Student: The target is an ASCH domain-containing protein from Burkholderiales. Where does the nanobody sit on it?

Tutor: On a site made of strands, including the N-terminal one, with neighbouring loops and a helix. All structures and outcomes here come from computation, not from experiment.

Student: Here is the target: MHVQVIGFIPPHVGLEGEFNTVRLGGKMAKVLTPGQEVFLMDEKEKAVFGRAAVISVEMGKLEELCEVHAHKNHTELANDPAGAPQRLMTFIQKIFGPHIAPPHKRTCVVYLRRIE

And the starting nanobody: DVQLVESGGGLVQAGGSLRLSCAASGFDVDDYDMYWGRQAPGKGREWVSGINKGTDKTAYASSVKGRFTISRDNAKNTLYLQMNNLKPEDTALYYCARLTDDGFTKTFYWGQGTQVTVSS

Predicted complex (target, then binder):
């Protein structure tokens, strides 16, 4: 039996309640469906720290998804919604570089509701 | 053909001990992060413990820390869970799992499970 796992690099901020995570590429949309339960895993410790239900998965271009969804990203929940798209885009490009994360990059936004 | 077969479950009184085994085939247990989980009737599957490939670093759920010990024997290709000081709330179907990470998605592959029942 296969169960999906979503990893998060520490520190874990904004991972309670409802939030989204941005994942480059289209693979998450192929394996996740709304209502599905997933484990949440610390990428550094390789330890599960929670469970969540998938609310939705939306595909699109990185820049467009940030414009619409950045204020609900787990890293932005405590921040002023104004400016969230640019901050999130800058953060992603800082991690991956502009070759891997150009504005038109095929991307998924995964909405989750924390269960435990 | 990846296969995980759990064994060693049974009926035990509270305060007792059991050692669970997970025989793996189709892959080497030291090439993957390996885990134990459990599922009590009517509840979701709970993560119990994990052991990292390479480093053998272990992690435990707070409910079992100090009582359970995960280990593996690479020569026997087997994962173990030593369970001490068992409590009625430890009653569950126990599963071992392999974590597969292809760089894009992460997936647990679970075995069939072995029943542990702790009587008061």
């Amino acid at each position: 039996m296969h169960v999906q796992v979503i990893g998060f690099i520490p520190p874990h901020v904004g991972l309670e309640g409802e939030f989204n995570t941005v994942r480059l590429g289209g693979k998450m949309a192929k394996v996740l469906t709304p209502g599905q339960e997933v484990f949440l895993m610390d990428e550094k410790e390789k330890a599960v720290f929670g469970r969540a239900a998938v609310i939705s998965v939306e595909m699109g271009k990185l820049e467009e998804l940030c414009e619409v969804h950045a204020h609900k990203n787990h890293t932005e929940l405590a921040n002023d919604p104004a400016g969230a798209p640019q901050r999130l885009m800058t953060f992603i490009q800082k991690i991956f570089g502009p070759h891997i994360a150009p504005p038109h990059k095929r991307t998924c936004v995964v909405y989750l509701r924390r269960i435990e | 053909d990846v296969q995980l077969v759990e064994s060693g479950g049974g009926l035990v009184q509270a305060g007792g001990s059991l050692r669970l085994s997970c025989a793996a085939s189709g892959f080497d247990v030291d090439d993957y992060d390996m885990y134990w989980g459990r599922q009590a009737p009517g509840k979701g599957r709970e993560w119990v413990s994990g052991i990292n490939k390479g480093t053998d670093k272990t992690a435990y759920a707070s409910s079992v820390k100090g009582r359970f010990t995960i280990s593996r024997d690479n020569a026997k290709n087997t994962l173990y869970l030593q369970m001490n000081n068992l409590k009625p709330e430890d009653t569950a179907l126990y599963y071992c799992a392999r974590l597969t990470d292809d760089g894009f998605t992460k997936t647990f592959y679970w075995g069939q499970g072995t029943q542990v029942t702790v009587s008061s």

Numbering runs sequentially along each chain, with no antibody scheme. Suppose the nanobody carries L99E, in CDR3. Does it become a poorer binder?

Tutor: Yes, a far poorer one, by prediction. L99 rests against the target's V5 and M41, and a charged glutamate probably suits those greasy neighbours badly. The mutant has no reliable pose, so the start remains our baseline, the best design so far.

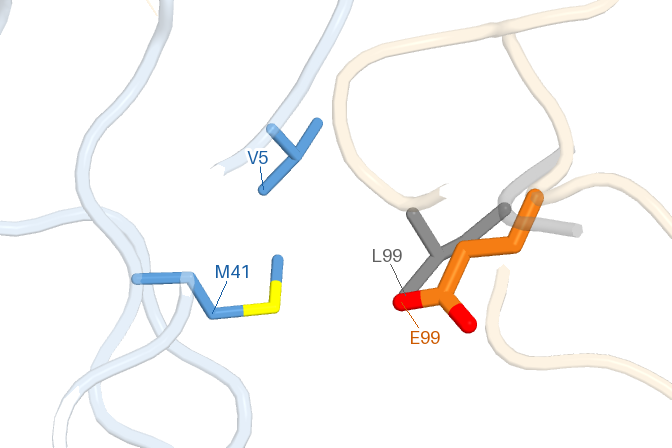
L99E laid onto the earlier pose, with the old side chain gray, the new one orange and target V5 and M41 blue. The close-ups each come from a single predicted structure, whose polar contacts are dashed; a bond that most other predictions lack is treated as absent in the text.

Student: Evaluate Y35L, in CDR1: better, worse or equivalent?

Tutor: Far worse, as modelled. Y35 lies against target M41 and hydrogen-bonds to the backbone of target K46. Leucine has neither the ring nor the hydroxyl, which may be why this mutant cannot be placed with confidence.

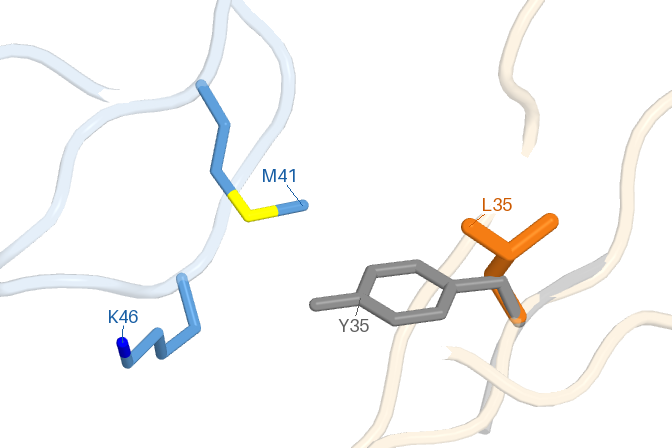
Y35L laid onto the earlier pose, beside target M41 and K46.

Student: Is it true that F108M, in CDR3, leaves binding unaffected?

Tutor: No, predicted binding drops. F108 pairs its backbone with target V3 and sets its ring among V5, F39, M41 and V48. Flexible methionine may fill that hydrophobic patch less well, though its own contacts are uncertain.

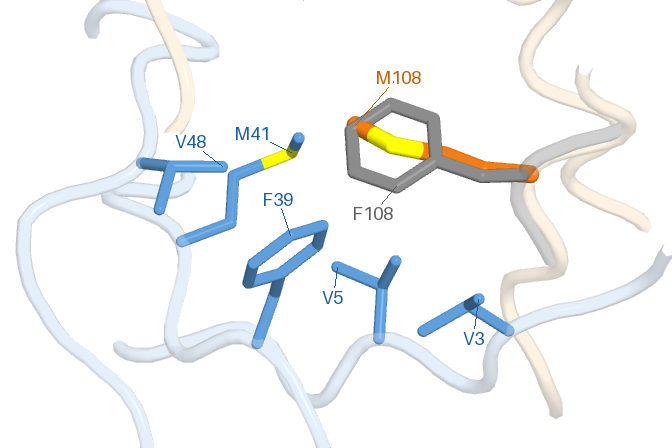
F108M among target V3, V5, F39, M41 and V48.

Student: How would you describe the impact of D33S, in CDR1?

Tutor: Positive, the predictions say. D33 only grazes target K46, and serine makes no lasting contact, so the contacts don't explain the gain. D33S joins the baseline.

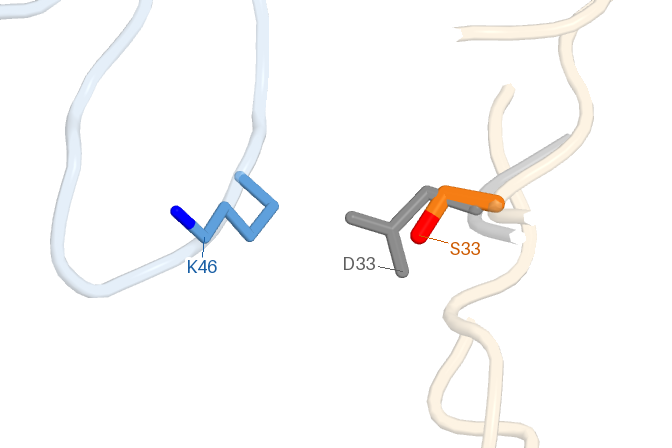
D33S near target K46.

Student: Suppose F104W is present in CDR3. Is the binder poorer?

Tutor: No, it is expected to be about as good as before. Either ring leans on target K27, and the larger one finds no further partner. The baseline keeps F104.

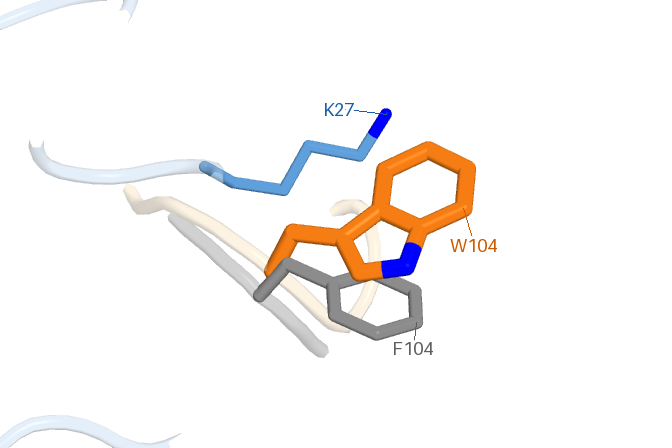
F104W beside target K27.

Student: Evaluate T105S/Y109S, both in CDR3: better, worse or equivalent?

Tutor: Equivalent in predicted binding. Serine at 105 keeps threonine's contact with target K27 but loses V31. At 109, a ring lying against target H2 gives way to a hydrogen bond with it, perhaps a fair exchange. Neither change is kept.

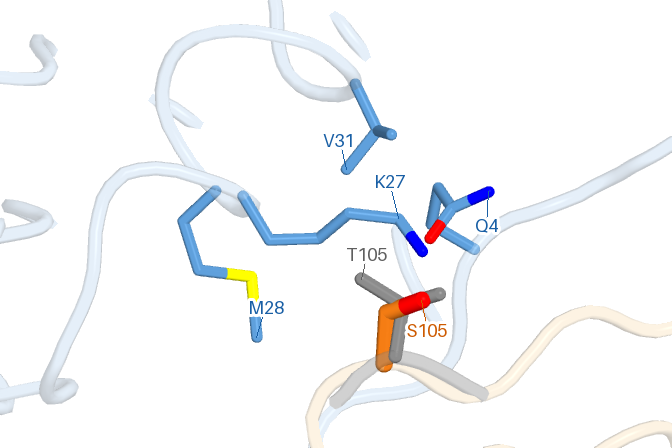
T105S with target Q4, K27, M28 and V31.

Student: Does L99F leave binding unaffected?

Tutor: No, computed binding falls. In this baseline L99 touches target M41, and phenylalanine reaches V5 as well, but the binder's N52 loses its contact with target K46. The ring may be too bulky to fit without shifting its neighbours. Leucine stays.

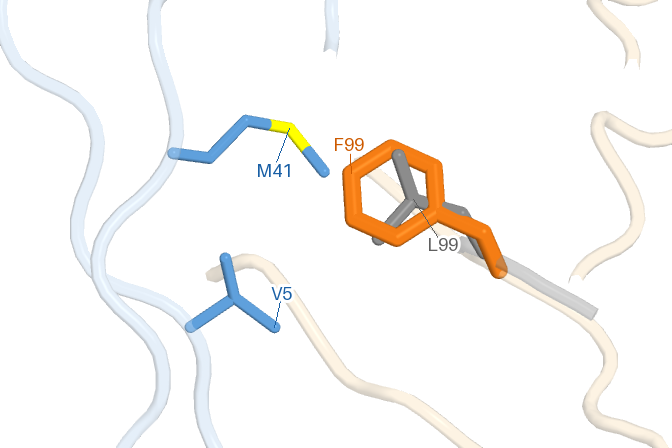
L99F beside target V5 and M41.

Student: What is the impact of F108L?

Tutor: Most likely negative, going by the model. Leucine retains the backbone bond to target V3 and touches V5 and F39, but falls short of M41 and V48. The binder's D102 also loses its salt bridge to target K27. Thinner coverage of the patch is a plausible cause, and the baseline stands.

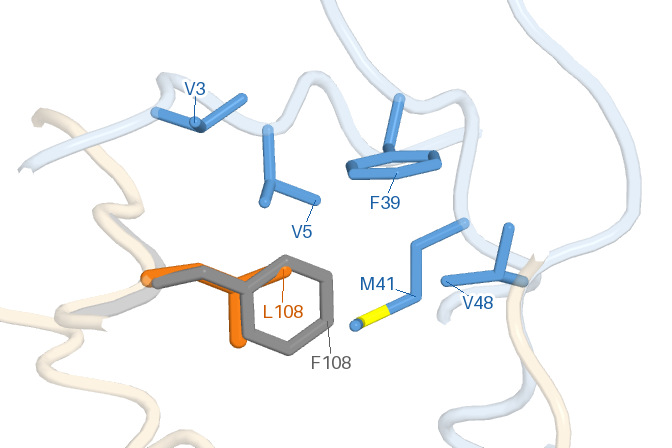
F108L among target V3, V5, F39, M41 and V48.

Student: Suppose CDR2 carries A59I. Does binding suffer?

Tutor: No, it is predicted to stay about level. Alanine just brushes target A47, while isoleucine sits firmly against it. That extra contact seems worth little, and A59 remains.

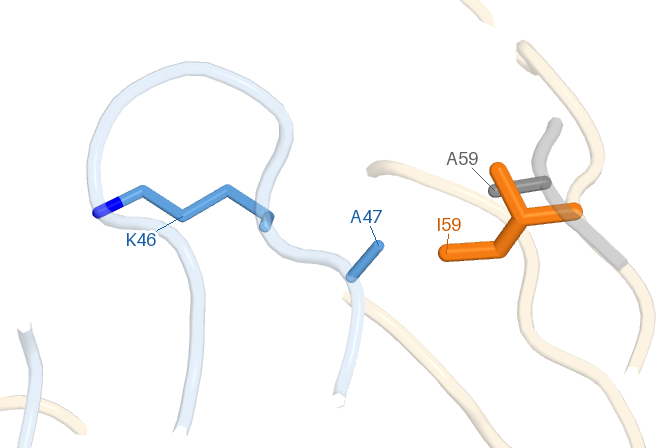
A59I near target K46 and A47.

Student: Is D102Y, in CDR3, better, worse or equivalent?

Tutor: Far worse in the predictions, with no dependable pose. D102 forms a salt bridge with target K27, which neutral tyrosine cannot do. The lost charge or the added bulk could be responsible. Aspartate stays.

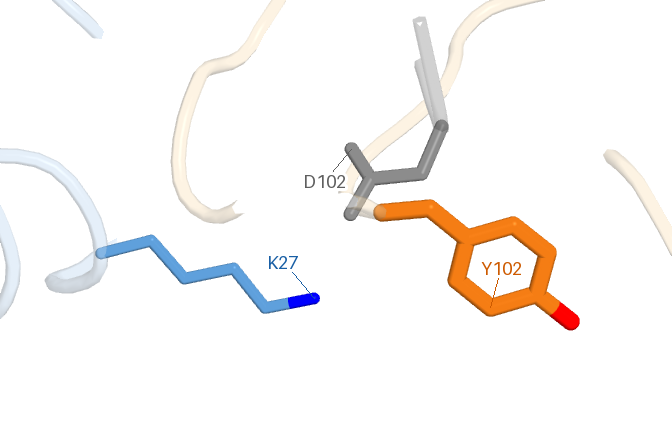
D102Y beside target K27.

Student: Is it true that N52Q, in CDR2, makes no difference?

Tutor: No, modelled binding rises. Glutamine preserves asparagine's contact with target K46 and adds a hydrogen bond to the backbone of E45, presumably because its amide reaches one carbon farther. N52Q is carried forward.

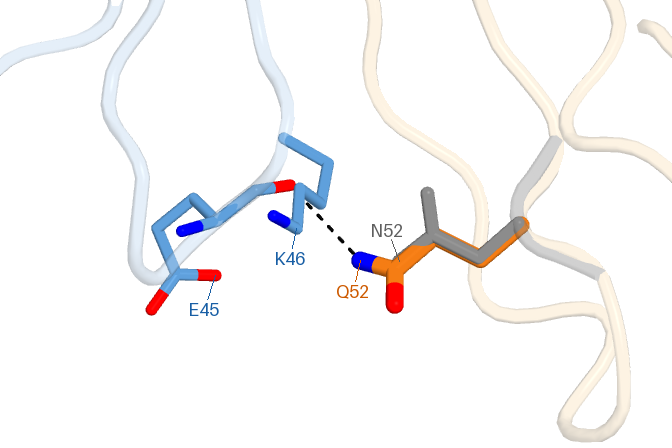
N52Q with target E45 and K46.

Student: How would you describe the effect of V29F, in CDR1?

Tutor: Positive, as computed, and it enters the baseline. Neither residue holds a contact with the target, and the binder's Q52 even loses its new bond to target E45. Phenylalanine might support the loop from within, but the interface offers no explanation.

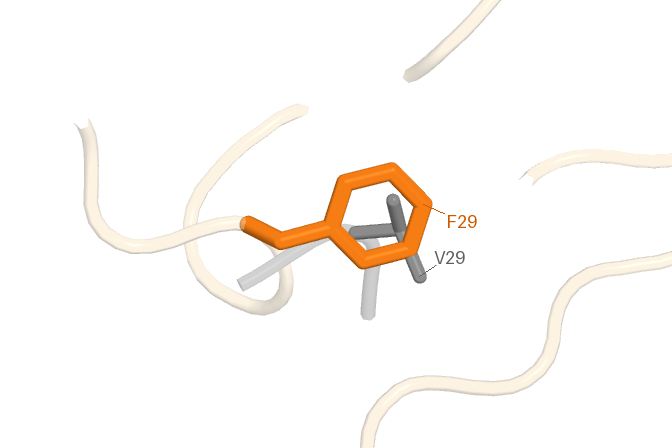
V29F, with no target residue close enough to be drawn.

Student: Suppose F104E is present. Is this a poorer binder?

Tutor: No, a better one, by prediction. Phenylalanine only lies against target K27. Glutamate touches G25 and K27 and hydrogen-bonds to the backbone of G26 and K27, at the start of a helix. Exposed backbone NH groups there typically welcome a carboxylate, which could explain why glutamate helps where tryptophan does not. The baseline takes F104E.

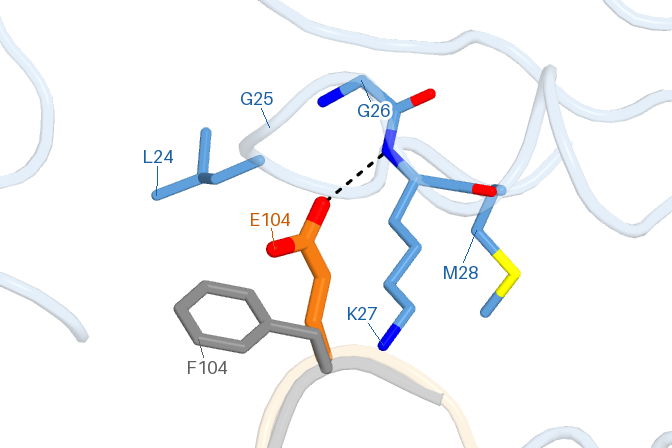
F104E with target L24, G25, G26, K27 and M28.

Student: Evaluate L99N: better, worse or equivalent?

Tutor: A far worse binder is expected, and no trustworthy pose emerges. Asparagine is close to leucine in size but polar, a poor match for leucine's partner, target M41. Together with the glutamate and phenylalanine mutants, this suggests that 99 needs both hydrophobicity and moderate size.

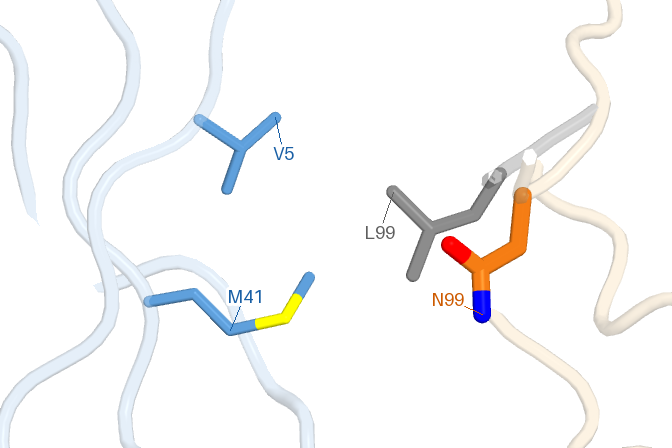
L99N laid onto the earlier pose, beside target V5 and M41.

Student: Would S33Y/T105V leave binding as it is?

Tutor: No, predicted binding drops. Tyrosine reaches target K46, which serine does not, while the binder's Q52 loses its hold there. Valine at 105 keeps target K27 but trades M28 for V31. Crowding near K46 or losing threonine's hydroxyl might be the cost; the pair cannot tell us which. Neither is kept.

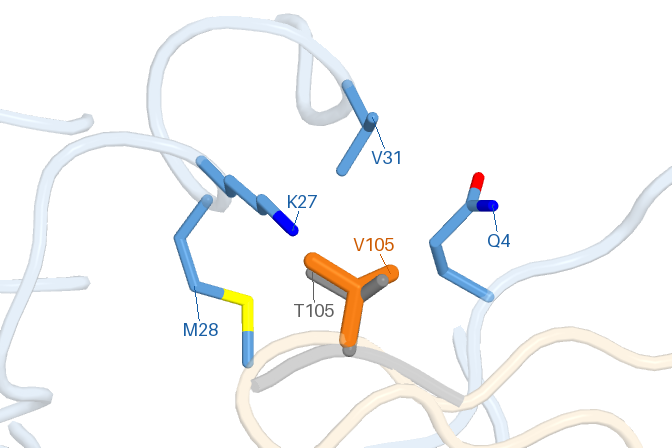
T105V with target Q4, K27, M28 and V31.

Student: What impact does T100V/F108L, in CDR3, have?

Tutor: A positive one in the model, so both enter the baseline. Position 100 has no stable target contact before or after. L108 keeps the backbone bond to target V3 and the contacts with V5 and F39, and now nestles against V3 while giving up V48. The binder's D102 gains packing with target K27, and its W110 with target H2.

There are losses too: binder Y35's bond to target K46, binder R45's contact with target F39, and binder L99's with target M41. Since F108L alone hurts an earlier baseline, CDR3 may settle differently here, but neither change can take sole credit.

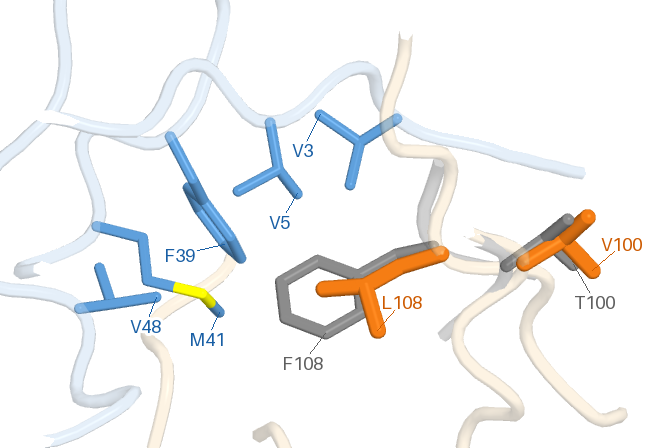
T100V/F108L with target V3, V5, F39, M41 and V48.

Student: Suppose A59Y/K106D is present, spanning CDR2 and CDR3. Is the binder poorer?

Tutor: Yes, far poorer as predicted, and its pose changes. The binder's K106 touches target V5, pairs backbones with it and forms a salt bridge with E43, despite the like charge of target K46 nearby. Aspartate instead lies by target L24 and G25 and bridges to target K105, while binder position 59 moves from target A47 to H99. Repulsion from E43 is plausible, but the tyrosine may contribute. The baseline stands.

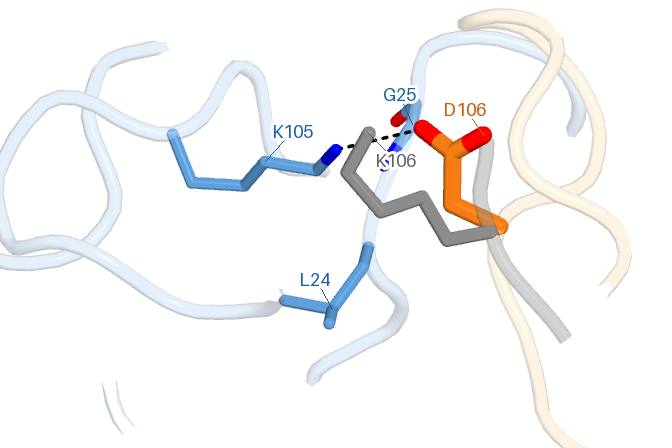
K106D with target L24, G25 and K105, the old binder laid onto the new pose.

Student: Evaluate D102V/Y109S: better, worse or equivalent?

Tutor: Far worse by computation, with no convincing placement, so neither is kept. Valine removes the charge that pairs with target K27, and serine removes the ring against target H2. The D102Y and T105S/Y109S mutants point suspicion at 102, though this one does not separate the two changes.

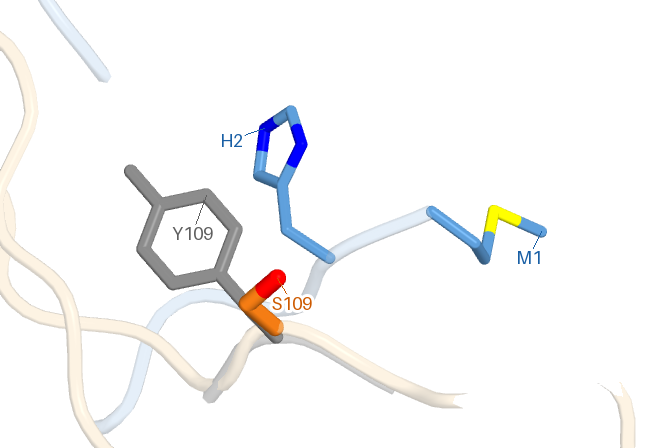
Y109S laid onto the earlier pose, near target M1 and H2.

Student: Is it true that Y109A leaves binding unaffected?

Tutor: No, it is expected to weaken. Tyrosine rests against target H2, whereas alanine only skims M1 and H2. Binder T105 loses target M28 and binder L108 loses its packing with target V3, although binder Y35 regains its bond to target K46. Position 109 seems to need some grip on H2, whether by a ring or by a hydrogen bond like serine's. Y109 stays.

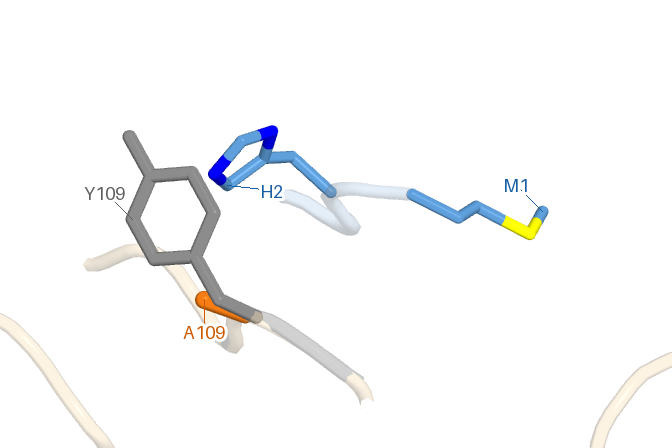
Y109A near target M1 and H2.

Student: Which design is best overall?

Tutor: The one carrying V29F/D33S/N52Q/T100V/F104E/F108L. It is predicted to bind far better than the start, with a confidently modelled interface.

Its sequence is: DVQLVESGGGLVQAGGSLRLSCAASGFDFDDYSMYWGRQAPGKGREWVSGIQKGTDKTAYASSVKGRFTISRDNAKNTLYLQMNNLKPEDTALYYCARLVDDGETKTLYWGQGTQVTVSS

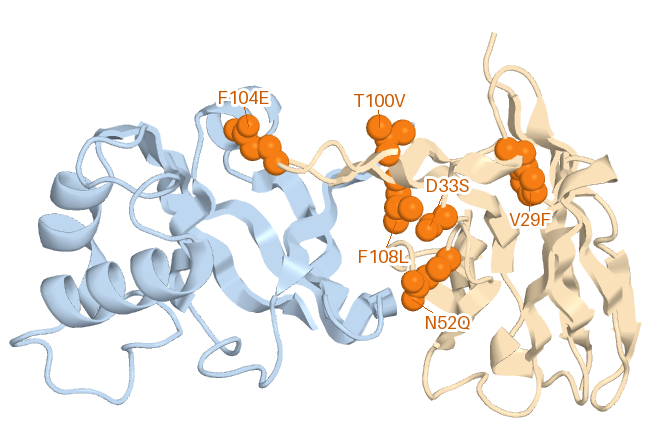
The final complex, with the target pale blue, the binder pale orange and side chains that differ from the start as orange spheres.

Student: So what does this target want from a binder?

Tutor: The predictions favor a binder that runs along the target's N-terminal strand, with K106, L108 and W110 bonding backbone to backbone with target V5, V3 and M1. Between them, T107 hydrogen-bonds to target Q4 and Y109 covers target H2. Hydrophobic side chains at binder positions 35, 47, 108 and 110 cover the patch around target F39 and M41. Leucine at 108 is favored only in the later design, alongside V100.

They also favor acids at binder 102 and 104, for target K27 and the helix backbone, and lysine at 106 for target E43. Glutamine suits 52, beside target K46, while the binder's F29 and S33 help without steady contact. They disfavor polar or bulky replacements for L99, leucine at 35, methionine at 108, alanine at 109, and mutants that give up the salt bridges at 102 or 106. Extra bulk alone, as in A59I or F104W, brings no predicted gain.